# Fitting a helical minibinder to ribosomal protein bS6

How does a binder cover an oily surface that has charged side chains all around it? That is the problem posed by the small ribosomal subunit protein bS6 from Chloroflexota. Its strands display valine, leucine and methionine beside arginine and glutamate, so burying the former can mean stripping water from the latter.

Target sequence: MNGANERQYELVYILRPQLDEAGINSFDARLCEAITAQGGHDIATELWGKRTLAYPINRQYEGYYILHRFQMPPTGTEEVERLLRYSEDVMRFLLMRRDE

Starting minibinder, 83 residues long: SEEMRRIKKELAKRLIKRLIEKGAREAKDKKEYKLIFHDASVEVLKDIFEDAKKSGLEITEEDKKNIYIFVIEMEEAIYKYLQ

Co-folded model of the target and the binder:
């Protein structure tokens, strides 16, 4: 019964365009650590790259888009969302359950 | 594509309606608006994907990516629209 409550998630997040590769990797490592600390695993990553935004976010017209797919207990979503919400490097995020 | 435009138009309409229902116009600051937007966008996306499945409309992974990007990028535009 203990593992039955894991859900599949997709997380898209956008990092500010001024970050260099080291900054992107450093934040992403922190994010993946937070996911793992909440019981997350099987993290697959798609780098969507630097994209021009249809509408500016915080006067930025570009951003780095990253997608993660992973499994995690739903009790972990609040902490993962808190990290993203309060990071100065994160312009936006969207966390969706995929397993429907 | 024409189907994707139709989906985005419906998504934007539902998103604005859901945001108003959740009190987005009465948010005290942009931080509170962003919380409301996140909740509304998750709900509307789930509904849109369910409706597509019921209609037999196939949503490819590329379509889903474009829909996610659209919703993410609409946050600021809708915020200004609701002011």
């Amino acid at each position: 019964m203990n593992g039955a409550n894991e859900r599949q998630y997709e997380l898209v997040y956008i990092l500010r365009p001024q970050l260099d590769e080291a900054g992107i990797n450093s934040f992403d490592a922190r994010l993946c650590e937070a996911i793992t600390a909440q019981g997350g695993h099987d993290i697959a990553t798609e780098l969507w790259g630097k994209r021009t935004l249809a509408y500016p976010i915080n006067r930025q017209y570009e951003g780095y888009y990253i997608l993660h797919r992973f499994q995690m207990p739903p009790t972990g979503t609040e902490e993962v969302e808190r990290l993203l919400r309060y990071s100065e490097d994160v312009m936006r995020f969207l966390l969706m359950r995929r397993d429907e | 594509s024409e189907e994707m435009r139709r989906i985005k138009k419906e998504l934007a309409k539902r998103l604005i309606k859901r945001l108003i229902e959740k009190g987005a116009r009465e948010a005290k600051d942009k931080k509170e608006y962003k919380l409301i937007f996140h909740d509304a966008s998750v709900e509307v996306l789930k509904d849109i994907f369910e409706d597509a499945k019921k209609s037999g409309l196939e949503i490819t992974e590329e379509d889903k990516k474009n829909i996610y990007i659209f919703v993410i990028e609409m946050e600021e535009a809708i915020y200004k629209y609701l002011q």

The binder meets this surface with its second and third helices. Each step makes one or more substitutions in the running best and compares the variant against it. Every structure here, and every gain, loss or tie, is computed rather than measured.

## 1. What does Glu61Phe do among the charges?

The binder's Glu61, on helix 3, forms salt bridges with target Arg69 and Arg98 while lying near the like-charged Glu10. With Glu61Phe, the design comes out far behind in the prediction, and the substitution is dropped. The variant has no reliable docked position. Losing the salt bridges may contribute, but the contacts cannot establish the cause.

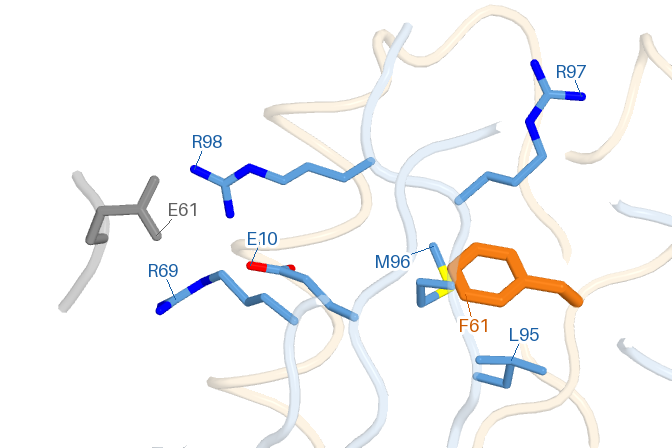
Glu61Phe is overlaid on the earlier pose, with the old side chain gray, the new one orange and target residues, including Glu10, Arg69 and Arg98, blue. Throughout, dashed lines are the polar contacts of just the one model drawn; the text goes by what most predictions agree on, which may be fewer bonds.

## 2. Can leucine stand in for Glu73?

Glu73Leu removes a helix 3 side chain that rests against target Leu53 and hydrogen-bonds to Tyr65 and the backbone of Ala54. Predicted affinity is lower, so Glu73 stays. The variant's placement is uncertain, but a plausible reason is that leucine's side chain can make neither hydrogen bond.

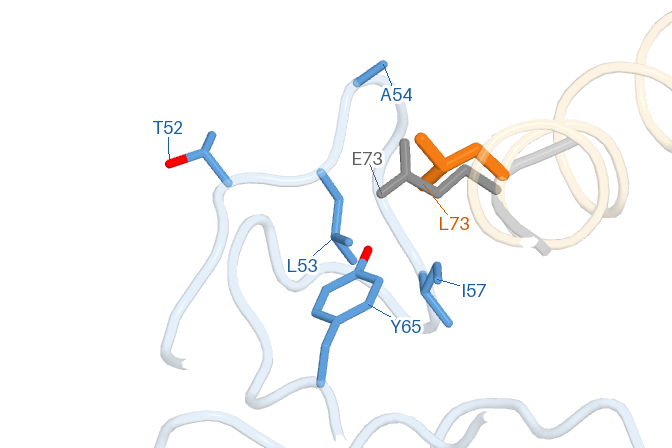
Glu73Leu appears beside target Leu53, Ala54 and Tyr65.

## 3. Does branching matter at position 72?

Ile72Leu swaps isomers in helix 3, where isoleucine touches target Val12, Ile14, Arg92 and Leu94. The variant ranks higher and becomes the running best. Leu72 trades the Ile14 contact for target Phe93, and binder His38 now reaches target Leu94. Moving the branch away from the backbone may let the helix settle more comfortably against the strands.

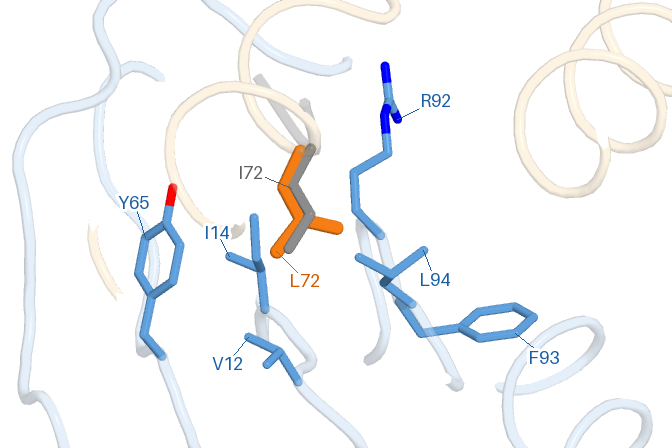
Ile72Leu is shown among target Val12, Ile14, Arg92, Phe93 and Leu94.

## 4. How does tryptophan fare at position 61?

Glu61Trp again gives up the binder's salt bridges to target Arg69 and Arg98. Predicted affinity is about the same, and Glu61 is retained. The tryptophan lies against target Glu10, Glu46, Leu67 and Arg69 and hydrogen-bonds to Glu46, while binder Lys31 meets target Tyr86. These contacts may repay the lost charge pairs. Phenylalanine lacks tryptophan's ring NH, which could help explain why the two differ.

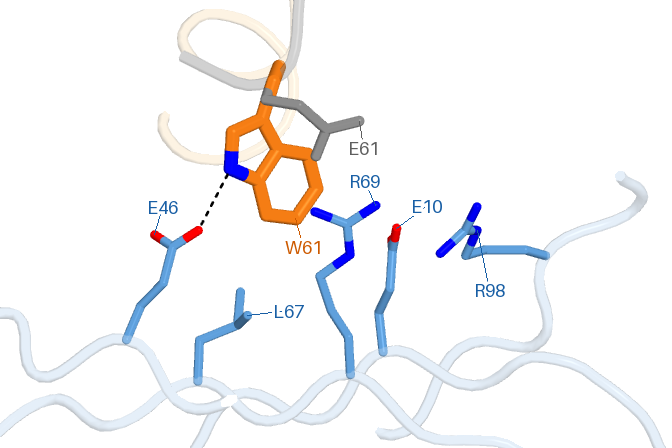
Glu61Trp is drawn with target Glu10, Glu46, Leu67, Arg69 and Arg98.

## 5. What if Glu75 loses its side chain?

Binder Glu75 leans on target Arg92 and forms a salt bridge with it, and Glu75Gly removes that side chain entirely. The modelled interface improves, so glycine is carried forward. Gly75 only grazes Arg92, and the contacts do not explain the gain. Perhaps a long side chain here crowds the arginine.

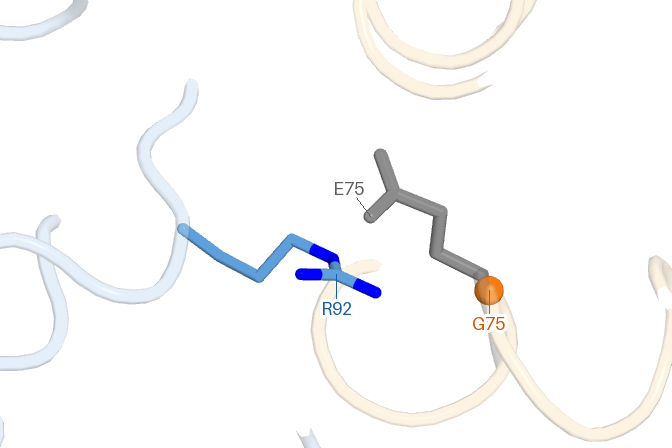
Glu75Gly sits next to target Arg92.

## 6. How does isoleucine compare with Met74?

Met74Ile alters a helix 3 residue that hardly reaches Tyr55, in a target loop. This design is predicted to bind better and takes over as the running best. Ile74 nestles against the tyrosine, and binder Glu76 gains a hydrogen bond to the backbone of target Asn58. The stiffer, branched side chain probably gives the loop a steadier surface to rest on.

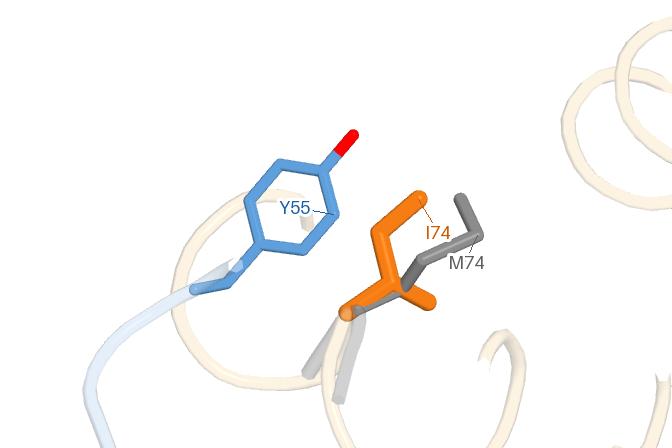
Met74Ile is pictured with target Tyr55.

## 7. What follows a charge reversal at position 34?

On binder helix 2, Lys34 holds a positive charge near target Arg92, and Lys34Asp makes it negative. The variant comes out ahead in the prediction and is kept. Asp34 forms a salt bridge with Arg92, which also gains contact with binder Phe37 and a hydrogen bond to the backbone of binder Leu72. Turning repulsion into attraction is the likely benefit, even though binder Lys30 now lies near the same arginine.

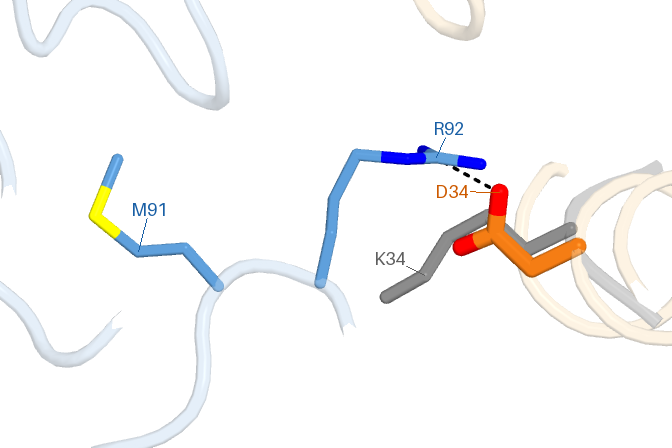
Lys34Asp appears with target Met91 and Arg92.

## 8. Does a ring at position 48 make a difference?

Ile48Phe enlarges a helix 2 residue that has no lasting contact with the target. The ranking hardly moves, leaving the running best as it is. Phe48 makes no consistent contact either. Elsewhere, binder Lys30 gains a hydrogen bond to target Asn58, while binder Phe37 leaves target Arg92 and binder His38 loses target Leu94 and the Leu95 backbone. These shifts may offset one another.

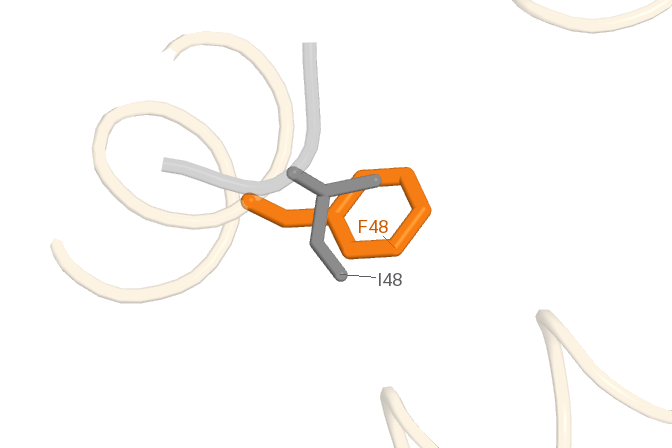
Ile48Phe is shown with no target residue near enough to draw.

## 9. Does position 65 need its charge?

Binder Lys65 rests on target Trp48, close to the positive Arg51, and Lys65Met puts a neutral chain of similar shape there. The prediction is essentially a tie, so lysine remains. Met65 keeps Trp48 and adds target Leu67, but binder Tyr68 loses touch with target Val12. Any relief from repulsion may be cancelled by that lost packing.

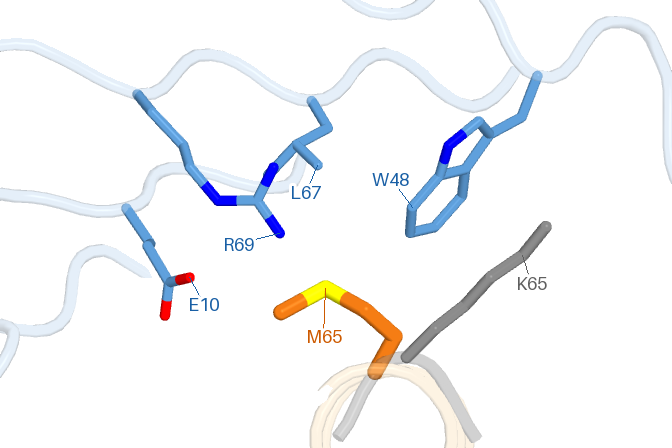
Lys65Met is drawn near target Trp48 and Leu67.

## 10. Can tyrosine do the work of Glu73?

Glu73Tyr replaces the binder glutamate that touches target Leu53 and Tyr65 and hydrogen-bonds to both Tyr65 and the Ala54 backbone. The modelled interface deteriorates, and the variant is set aside. Tyr73 merely rests against Ala54. Binder Leu72 picks up target Ile14 and Tyr65, and binder Glu76 meets target Tyr55, but this packing apparently cannot replace the carboxylate's hydrogen bonds. That reading also fits the leucine result.

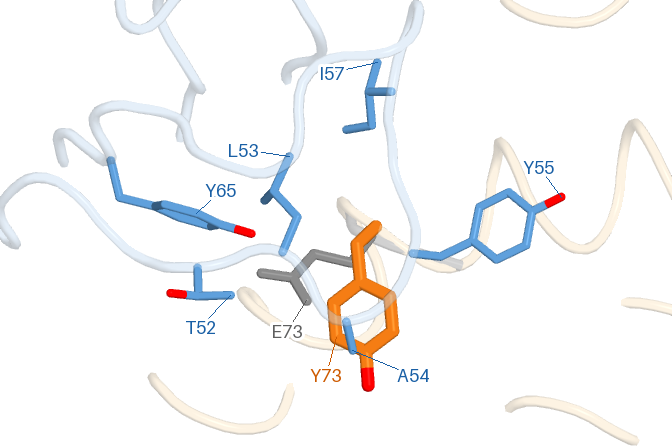
Glu73Tyr is shown with target Leu53, Ala54, Tyr55 and Tyr65.

## 11. What do Ile48Phe and Glu76Asp do together?

Ile48Phe returns, now paired with Glu76Asp. Binder Ile48 has no regular target partner, while Glu76 touches target Ile57. Predicted affinity is higher, and both substitutions enter the running best.

Asp76 hydrogen-bonds to the backbone of target Asn58 and forms a salt bridge with Arg92, while Phe48 still lacks a partner. The contact shifts of step 8 recur. In addition, binder His38 bonds to the backbone of target Phe93, and binder Phe70 meets target Tyr55. Since Ile48Phe alone is neutral in the same background, the shorter acid linking loop and strand is the likelier cause, though the two may cooperate.

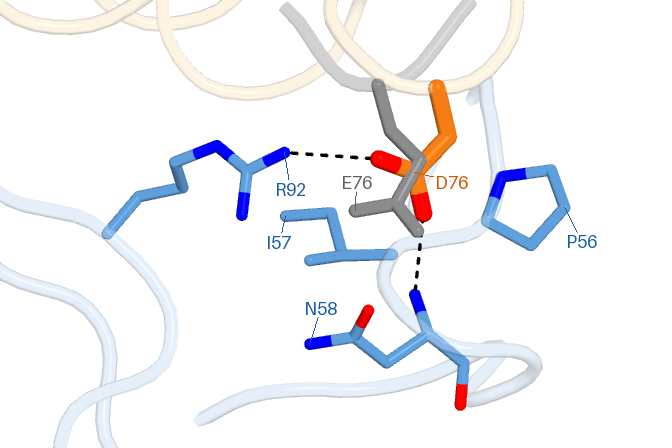
Glu76Asp appears beside target Ile57, Asn58 and Arg92.

## 12. Can a smaller polar residue replace Tyr68?

Binder Tyr68 hydrogen-bonds to target Glu10 and covers Val12 and Met96. With Tyr68Asn the design ranks lower, so tyrosine stays. Asn68 touches only target Leu94. Binder Leu45 also loses target Met96, and salt bridges break between binder Glu61 and target Arg69 and between binder Lys64 and target Glu10. Asparagine seems too short to span the oily patch and reach its charged rim.

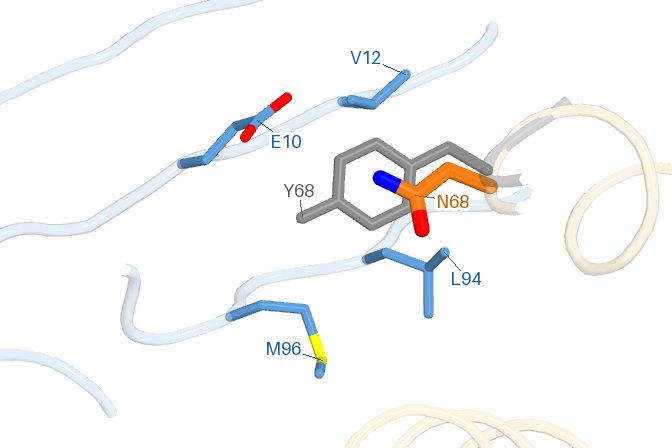
Tyr68Asn is pictured with target Glu10, Val12, Leu94 and Met96.

## 13. How do rings at positions 72 and 73 fare?

Leu72Tyr and Glu73Trp change two neighbours in the binder. Leu72 contacts target Val12, Ile14, Arg92, Phe93 and Leu94, while Glu73 touches target Leu53 and Tyr55 and bonds to Ala54 and Tyr65. The pair is predicted to bind far worse and is discarded. No dependable arrangement of the complex emerges. Crowding and lost hydrogen bonds are both plausible, but the share of each substitution is unknown.

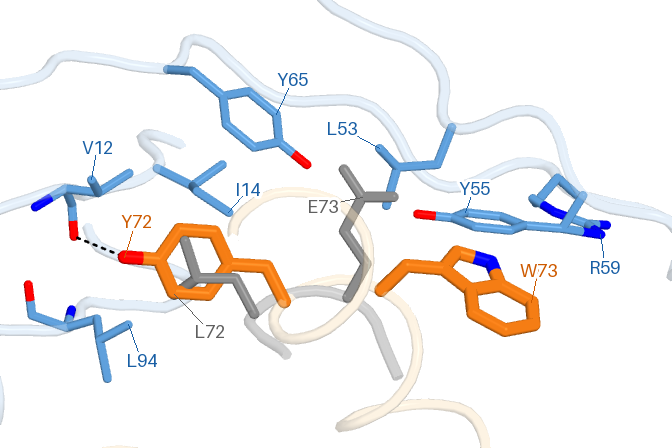
Leu72Tyr and Glu73Trp are shown among target Val12, Ile14, Leu53, Tyr55, Tyr65 and Leu94.

## 14. What comes of pairing Phe37Tyr with Lys64Met?

Binder Phe37 only brushes target Arg92, whereas binder Lys64 forms a salt bridge with target Glu10 near the like-charged Arg98. Phe37Tyr and Lys64Met together leave predicted affinity about level, and neither is adopted. Tyr37 has no stable target contact, and Met64 just skims Glu10 and Arg98. Removing an attraction along with a repulsion may roughly balance out.

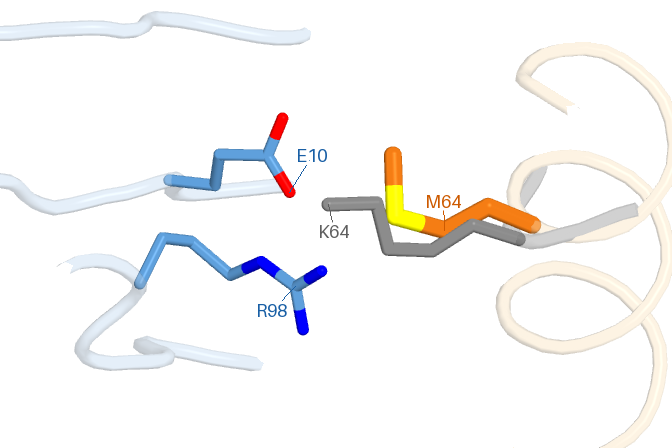
Lys64Met is drawn with target Glu10 and Arg98.

## 15. How much rests on His38?

His38Gly removes a helix 2 side chain that lies against target Phe93 and bonds to its backbone. The variant ranks about the same, and the running best keeps histidine. Gly38 has no persistent contact, but binder Phe37 and Tyr68 now touch target Arg92 and Leu94, respectively, which may compensate.

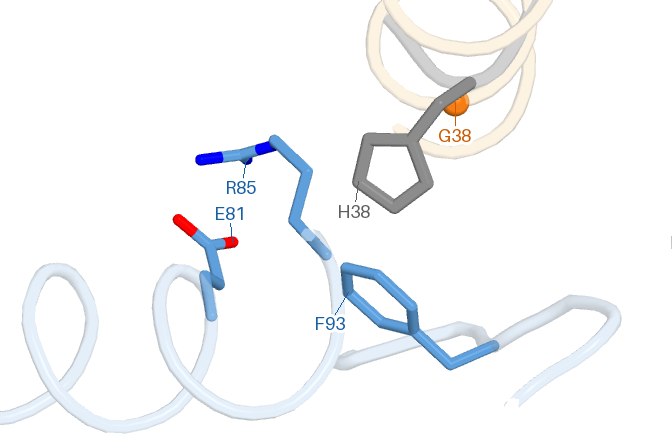
His38Gly appears near target Glu81, Arg85 and Phe93.

## 16. What happens with Lys30Thr and Gly75Gln?

Lys30Thr and Gly75Gln both act near target Arg92. Binder Lys30 sits close to its charge and hydrogen-bonds to target Asn58, while Gly75 scarcely meets the arginine. The design comes out behind in the prediction and is not kept.

Thr30 loses hold of the target, and Gln75 presses against Arg92 and hydrogen-bonds to it. Meanwhile, binder Asp34 loses its salt bridge to that arginine, binder His38 its bond to target Phe93, and binder Phe70 its contact with target Tyr55. A long side chain at 75 may disturb the arginine, consistent with step 5, but Lys30Thr could also be responsible.

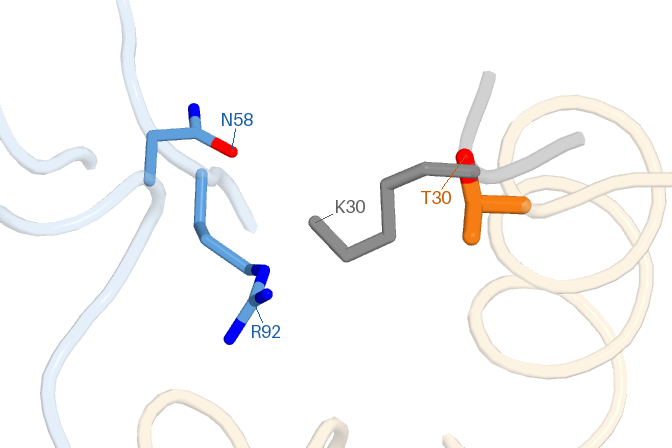
Lys30Thr is shown with target Asn58 and Arg92.

## The best design and what bS6 asks of a binder

The best design overall comes from step 11. It carries Lys34Asp, Ile48Phe, Ile72Leu, Met74Ile, Glu75Gly and Glu76Asp, ranks far higher than the start, and has a confidently predicted interface.

Final sequence: SEEMRRIKKELAKRLIKRLIEKGAREAKDKKEYDLIFHDASVEVLKDFFEDAKKSGLEITEEDKKNIYIFVLEIGDAIYKYLQ

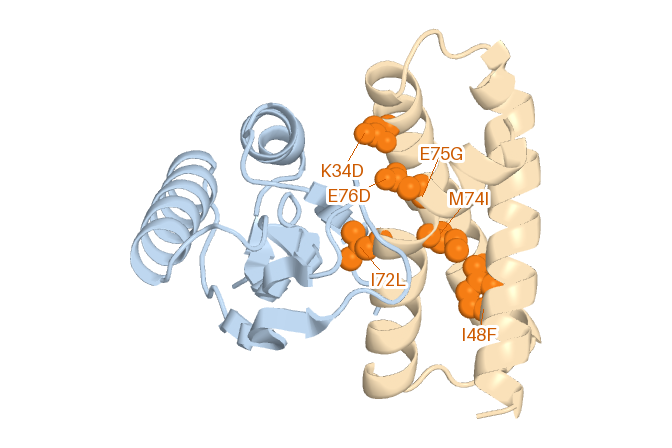
The whole complex shows the target in pale blue and the binder in pale orange, with side chains that differ from the start as orange spheres.

Over the target's strands, the predictions favor a fitted hydrophobic centre, with leucine at binder position 72 and tyrosine at 68, whose hydroxyl reaches target Glu10. Along the target's loop, they favor isoleucine at binder position 74 against Tyr55, and glutamate at 73 to hydrogen-bond with the Ala54 backbone and nearby Tyr65. Around target Arg92, they prefer aspartates at binder positions 34 and 76, with glycine at 75.

Binder positions 37, 38, 48, 64 and 65 appear tolerant of the substitutions tried, while 61 accepts glutamate or tryptophan but fares poorly with phenylalanine. The predictions argue against lysine at 34, shrinking Tyr68 to asparagine, trading the Glu73 carboxylate for an oily or aromatic group, and placing large rings at 72 and 73 together.